Variants of a nanobody directed at a Eubacteriales glyoxalase-family protein

The target was a glyoxalase/bleomycin resistance protein/dioxygenase from Eubacteriales, possibly a single domain of the full protein. Its binding site was a largely helical surface, rich in glutamate and formed by two separate stretches of the chain.

Target sequence: MIKGIHHISLKCHGGDELEKVRELYSGILGLEVKREWCDGVMFDAGNCLIEVFTNGEGIKTTGAVRHFAFAVDDVDTIIESVREAGYEVFKEPSDICIPSEPPLPARMAFFYGALGEEIELFCEK

Starting nanobody: QLQLVESGGGLVQAGGSMRLSCAASRNTKFWYMGWHRQAPGKQRELVAKIVGGYIKYADSVKGRFTISRDNTKNTVYLQMNSLKVEDTAVYYCAARGISSDEYYWGQGTQVTVSS

In silico complex, binder last:
Amino acid sequence: MIKGIHHISLKCHGGDELEKVRELYSGILGLEVKREWCDGVMFDAGNCLIEVFTNGEGIKTTGAVRHFAFAVDDVDTIIESVREAGYEVFKEPSDICIPSEPPLPARMAFFYGALGEEIELFCEK
Amino acid sequence: QLQLVESGGGLVQAGGSMRLSCAASRNTKFWYMGWHRQAPGKQRELVAKIVGGYIKYADSVKGRFTISRDNTKNTVYLQMNSLKVEDTAVYYCAARGISSDEYYWGQGTQVTVSS
Repeated sequence: MIKGIHHISLKCHGGDELEKVRELYSGILGLEVKREWCDGVMFDAGNCLIEVFTNGEGIKTTGAVRHFAFAVDDVDTIIESVREAGYEVFKEPSDICIPSEPPLPARMAFFYGALGEEIELFCEK
Repeated sequence: QLQLVESGGGLVQAGGSMRLSCAASRNTKFWYMGWHRQAPGKQRELVAKIVGGYIKYADSVKGRFTISRDNTKNTVYLQMNSLKVEDTAVYYCAARGISSDEYYWGQGTQVTVSS
């Protein structure tokens, strides 16, 4: 039986990019480091880990996996912190409603992370 | 014009303590503030930085130095304990946004540790 997603894995190129990752994920977003090893780190996002290896080639494009989303209590407060820290917000905080049955009202926003990854902040109403 | 102003340097005996302070001249929010140092004949090196909730120390100062910050005053501090002669350097305050375009330096304060 699948129990959930254990982690999402990213790659960066070397220690300098990993420092930018730590500044965002630990410094701005407040995630604690769950574990680290010689070429990787896992940040604790609650029910899922964000894993970052340092042996990547510095690729900053997206593929079929477009983004991942953090469930948050306050989209607007976090987006303001992200913007003040110099990250690009590319979808501003907005109220949305997913037209499912039943409907899912939410507030969301998007920014580009330290590696160009698309990060969504998502708050169910 | 943004200025970073260091204070607290001077002469101290080995084993002693000293506290450095750095204040920004404007009420501008920085997510990065930190301390670097440059000993005679050596390159400037990171001592400690604080980025929101993330703190990093150089290995040579771990356990002896503590960086802290007053978020309401745009002021960063460096508490230096168990000082060694090799800690002798000019200490510079630094601040920036995450972008490298906004890197600002103070004028430096001399710290001299005598044996």

Numbering runs sequentially along each chain and follows no antibody scheme. The starting nanobody met target residues Glu19, Lys20, Arg22, Glu23, Ser26, Gly27 and Ile28 on one helix, and Ser81, Glu84 and Ala85 on another. All structures and all effects on binding were computed rather than measured. Each candidate carried one or more swaps in the nanobody and was compared with the template, the best design up to that point.

1. The swaps p.Tyr32Lys/p.Tyr54Arg were predicted to be severely damaging. In the template, Tyr32 in CDR1 only grazed target Glu23, whereas Tyr54 in CDR2 hydrogen-bonded to target Glu19 and lay against Glu19, Arg22, Glu23 and Ser26. The candidate could not be placed reliably on the target, so added positive charge was evidently not enough for this acidic site.

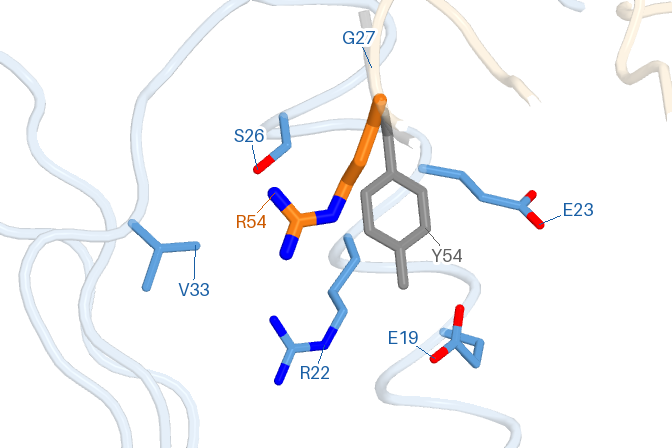
Swap p.Tyr54Arg, with the old side chain in gray, the new one in orange and target residues including Glu19, Arg22, Glu23 and Ser26 in blue. Only one of the repeated predictions is pictured each time, with dashes for its possible hydrogen bonds; the description keeps to bonds found in a majority of the models.

2. For p.Lys29Ser/p.Tyr54Asp, the predicted effect was strongly damaging. Lys29 in CDR1 had formed a salt bridge with target Glu84, which serine cannot do. Aspartate at position 54 would replace a broad ring with a negative charge near target Glu19 and Glu23. Either change might explain why no dependable binding mode emerged.

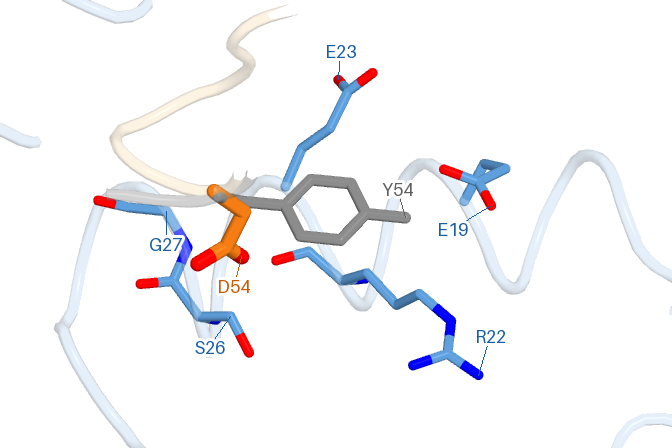
Swap p.Tyr54Asp beside target Glu19, Arg22, Glu23 and Ser26.

3. Combining p.Gly52Pro/p.Tyr54Val was predicted to be highly damaging. Gly52 in CDR2 had made only glancing contact with target Gly27. Proline may have restricted that loop's backbone, and valine lacks the reach and hydroxyl of Tyr54, but the modelled complex was too uncertain to show new contacts.

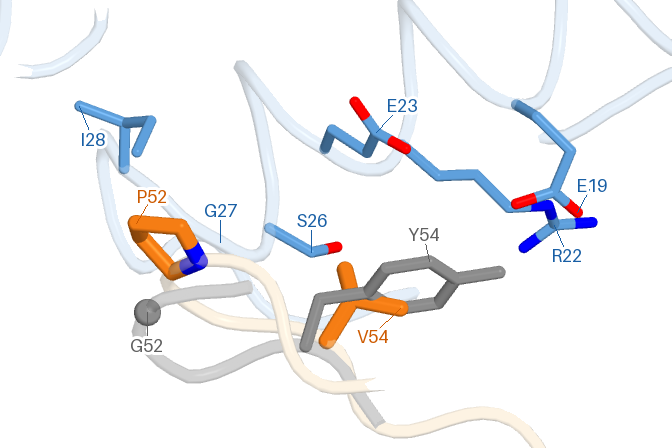
Swaps p.Gly52Pro/p.Tyr54Val with target Glu19, Glu23, Gly27 and Ile28.

4. The pair p.Tyr54Val/p.Lys56Arg was predicted to be severely damaging. Lys56 in CDR2 had rested against target Glu19 and formed a salt bridge with it. Because arginine keeps that charge, losing the tyrosine seemed the likelier cause, although neither swap was tested alone and the candidate had no clear placement.

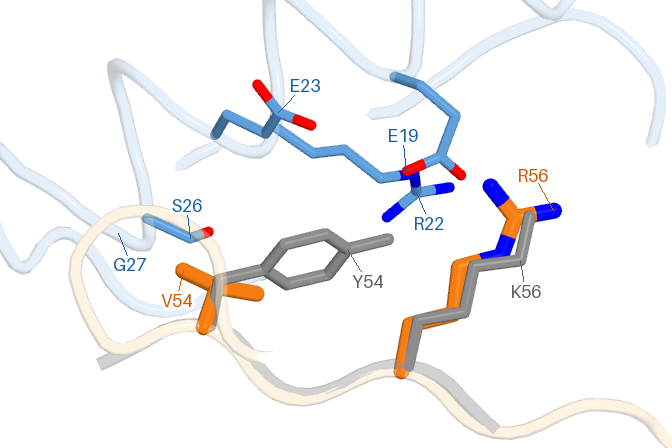
Swaps p.Tyr54Val/p.Lys56Arg near target Glu19, Arg22 and Glu23.

5. With p.Tyr54Gln/p.Lys56Met, a strongly damaging effect was predicted. Both original side chains had engaged target Glu19. Methionine approximates lysine's length without its charge, and glutamine can hydrogen-bond but offers no aromatic face. These losses plausibly accounted for the lack of a well-defined complex.

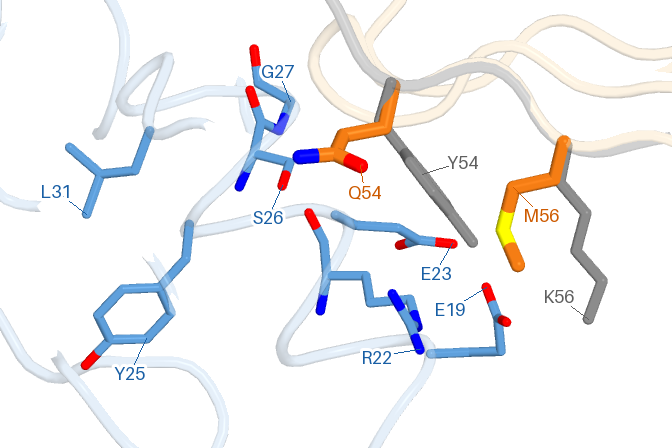
Swaps p.Tyr54Gln/p.Lys56Met with target Glu19, Arg22, Glu23 and Ser26.

6. The swaps p.Val51Asn/p.Ile98Met were predicted to be highly damaging. Val51 in CDR2 had packed against target Glu23, while Ile98 in CDR3 had no consistent partner. Polar asparagine may have been a poor substitute for valine's compact nonpolar surface, but no trustworthy structure was available to check this.

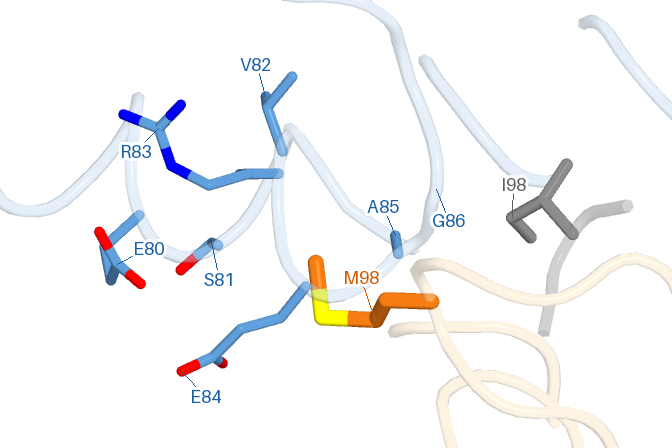
Swap p.Ile98Met with target Ser81, Glu84, Ala85 and Gly86.

7. Introducing p.Tyr32Ala/p.Ile98Asn was predicted to be severely damaging, and left the nanobody's position unresolved. Its Tyr32 had merely brushed target Glu23 and its Ile98 had made no lasting contact, so direct contacts did not explain the loss.

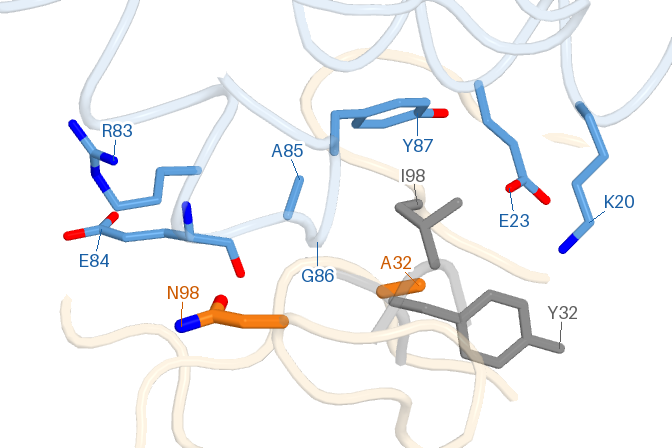
Swaps p.Tyr32Ala/p.Ile98Asn with target Lys20, Glu23, Glu84 and Ala85.

8. For p.Val51Gln/p.Tyr54His, the prediction was strongly damaging. The two original CDR2 residues had both leaned on target Glu23. Histidine is aromatic but smaller than tyrosine, and glutamine is longer and more polar than valine, so their shared packing may have been disrupted. No convincing arrangement of the complex was found.

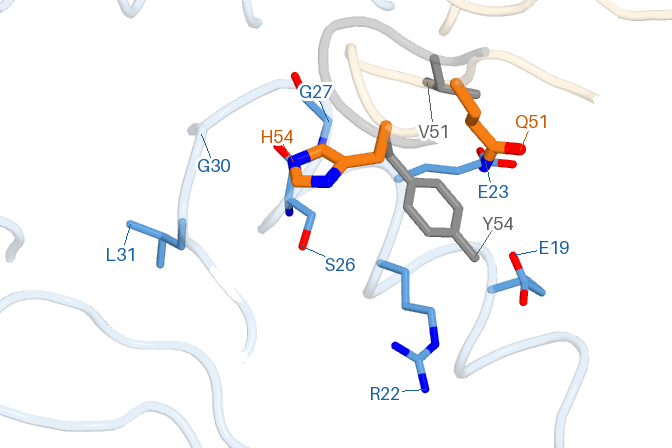
Swaps p.Val51Gln/p.Tyr54His beside target Glu19, Arg22, Glu23 and Ser26.

9. The combination p.Tyr32Ala/p.Ile98Val was predicted to be highly damaging, with no reliable fit to the target. The sparse contacts of the original residues again offered no explanation. One possibility was that the ring of Tyr32 supported the nanobody's neighbouring loops.

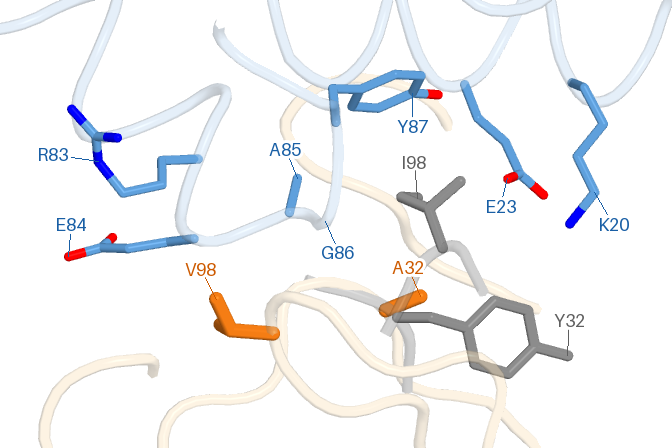
Swaps p.Tyr32Ala/p.Ile98Val with target Lys20, Glu23, Ala85 and Tyr87.

10. Together, p.Lys49Ala/p.Ile98Gln were predicted to be severely damaging. Lys49 in CDR2 had formed salt bridges with both Glu19 and Glu23 of the target, and alanine can make neither. This was a plausible reason for the poorly defined complex, although a contribution from the swap at position 98 could not be excluded.

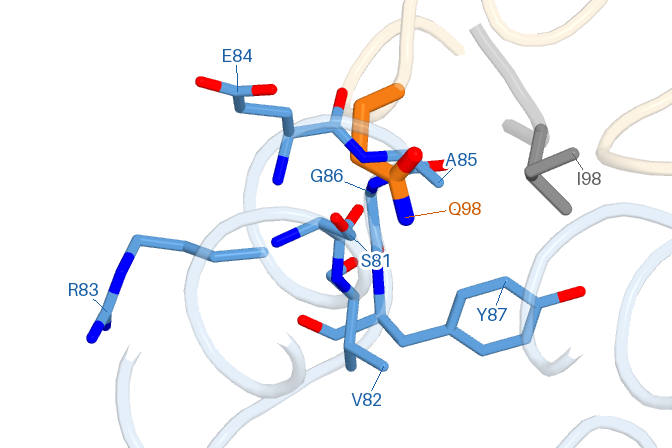
Swap p.Ile98Gln near target Glu84, Ala85, Gly86 and Tyr87.

11. The single swap p.Ile98Val was predicted to be advantageous, and this candidate became the template. Where isoleucine had found no steady partner, Val98 formed a backbone-to-backbone hydrogen bond with target Ala85. The shorter side chain probably let CDR3 settle closer to the target. Since candidate 9 differed from this one only by p.Tyr32Ala, its loss could now be traced to that swap.

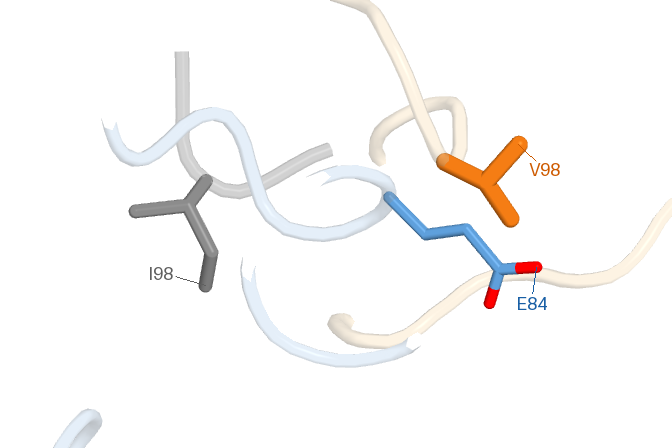
Swap p.Ile98Val with target Glu84.

12. Adding p.Gly53Ser/p.Ser99Ala was predicted to be advantageous, and both swaps were carried forward. Ser53 in CDR2 kept glycine's main-chain hydrogen bond with target Gly27 and added a bond to the backbone of target Ser26. In CDR3, Ser99 had lacked a stable contact, whereas Ala99 bonded backbone to backbone with target Ala85 and lay against the target's Gly86 and Tyr87 in the adjoining loop. The backbone of nanobody Val98 also gained a hydrogen bond to target Lys20. This comparison did not separate the two swaps.

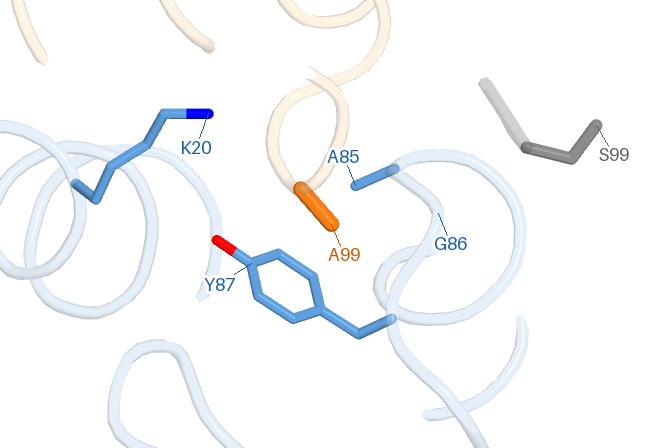
Swap p.Ser99Ala with target Lys20, Ala85, Gly86 and Tyr87.

13. The pair p.Phe30Asn/p.Gly97Lys was predicted to be advantageous and entered the template. Phe30 in CDR1 had made no persistent contact, but Asn30 packed against target Ser81 and Glu84 and hydrogen-bonded to the latter, as suits a small amide on a polar surface. Gly97 in CDR3 had skimmed target Ala85, while Lys97 rested on target Gly86. Nanobody Val51 gained contact with target Ile28, and nanobody Trp31 lost its packing against target Ile28, Ser81 and Glu84. The gains apparently outweighed that loss, though neither swap could be credited alone.

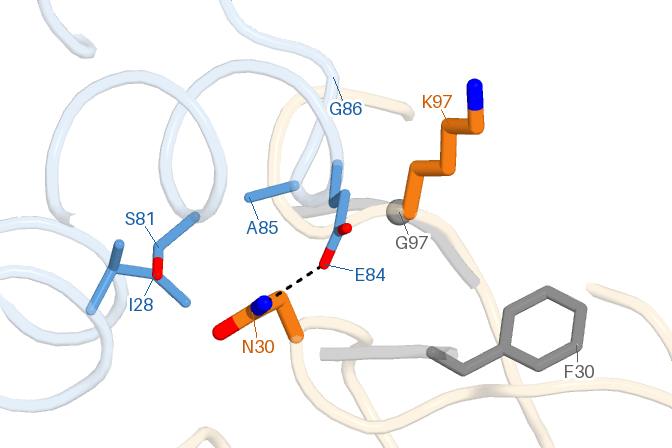
Swaps p.Phe30Asn/p.Gly97Lys with target Ile28, Ser81, Glu84, Ala85 and Gly86.

14. The reversion p.Ala99Ser was predicted to be tolerated, with essentially no change, and the template kept alanine. Serine preserved the main-chain bond with target Ala85 and the packing against Gly86 and Tyr87, and its extra hydrogen bond to the target's Gly86 backbone brought no evident benefit. This suggested that p.Gly53Ser had mattered more in candidate 12, although the template had since changed.

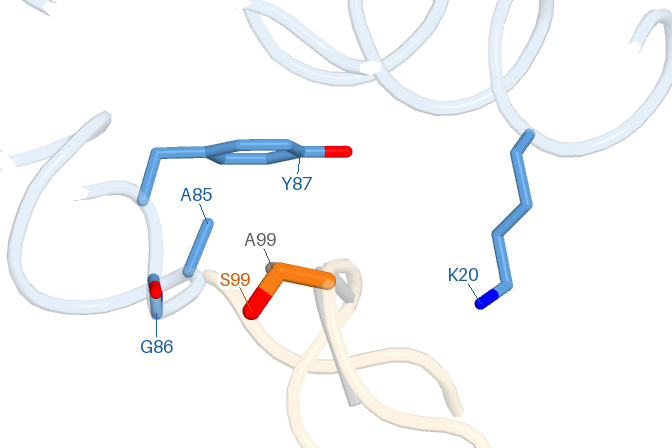
Swap p.Ala99Ser beside target Lys20, Ala85, Gly86 and Tyr87.

15. On its own, p.Tyr54Arg was predicted to be damaging. Arginine replaced tyrosine's hydrogen bond to target Glu19 with a salt bridge and still touched target Arg22, but this brought two positive charges together. Packing against target Glu23 and Ser26 disappeared, as did that of nanobody Lys56 against target Glu19. Repulsion and lost packing probably outweighed the new salt bridge. The penalty was smaller than in candidate 1, which had a second swap and a different template.

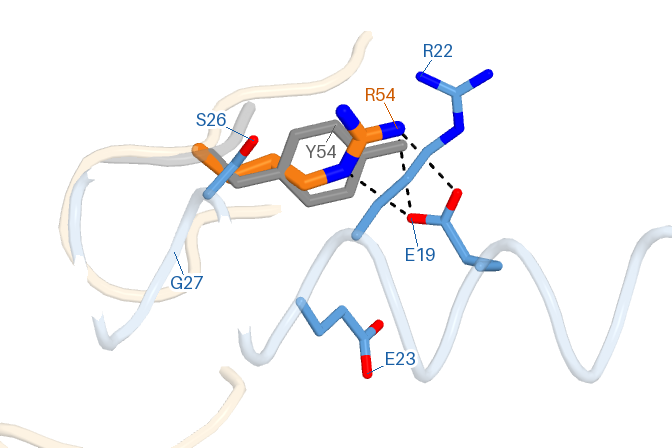
Swap p.Tyr54Arg with target Glu19, Arg22, Glu23, Ser26 and Gly27.

16. For p.Asp101Tyr, a severely damaging effect was predicted. Asp101 in CDR3 had formed a salt bridge with target Lys20, and with tyrosine there the nanobody could no longer be positioned with confidence. The lost charge, the added bulk or both may have been responsible.

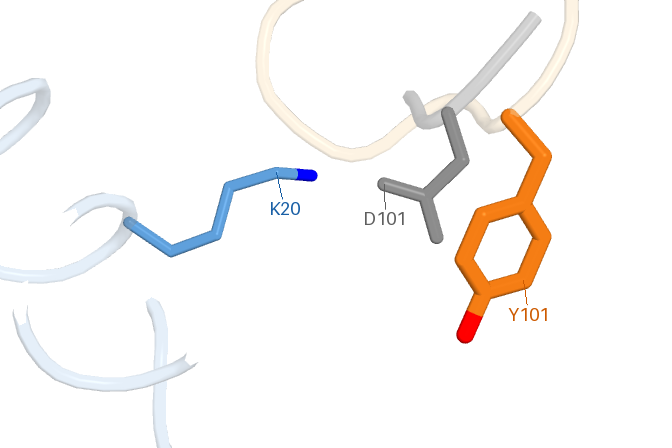
Swap p.Asp101Tyr with target Lys20.

The best design overall was candidate 13, which carried p.Phe30Asn/p.Gly53Ser/p.Gly97Lys/p.Ile98Val/p.Ser99Ala. It was predicted to bind far better than the starting nanobody, and its interface was modelled with confidence.

Final nanobody: QLQLVESGGGLVQAGGSMRLSCAASRNTKNWYMGWHRQAPGKQRELVAKIVGSYIKYADSVKGRFTISRDNTKNTVYLQMNSLKVEDTAVYYCAARKVASDEYYWGQGTQVTVSS

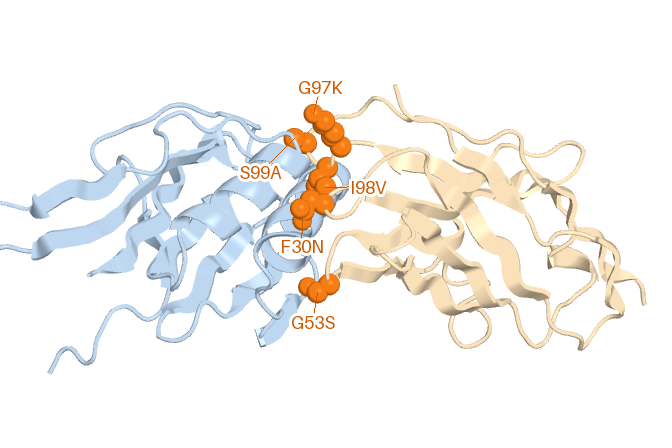
The whole final complex, with the target in pale blue, the nanobody in pale orange and side chains that differ from the start as orange spheres.

Around the target's first helix, the predictions favored matched charges and aromatic packing. Nanobody Lys49, Lys56 and Arg96 paired with the acidic patch of target Glu19 and Glu23, while nanobody Asp101 paired with target Lys20. Tyrosine at position 54 combined a hydrogen bond with broad coverage of the helix, supported by a compact nonpolar valine at 51 and a small hydrogen-bonding serine at 53. At the second helix and its adjoining loop, the predictions favored asparagine at 30 together with lysine at 97, valine rather than isoleucine at 98, and a small alanine or serine at 99, with the last two positions binding target Ala85 through their backbones. They argued against reducing nanobody Tyr32 to alanine, despite its slight contact, and against tyrosine at 101. Every candidate that replaced Tyr54, made position 51 polar or removed a salt-bridging lysine was also predicted to bind less well, although among those swaps only p.Tyr54Arg was examined alone.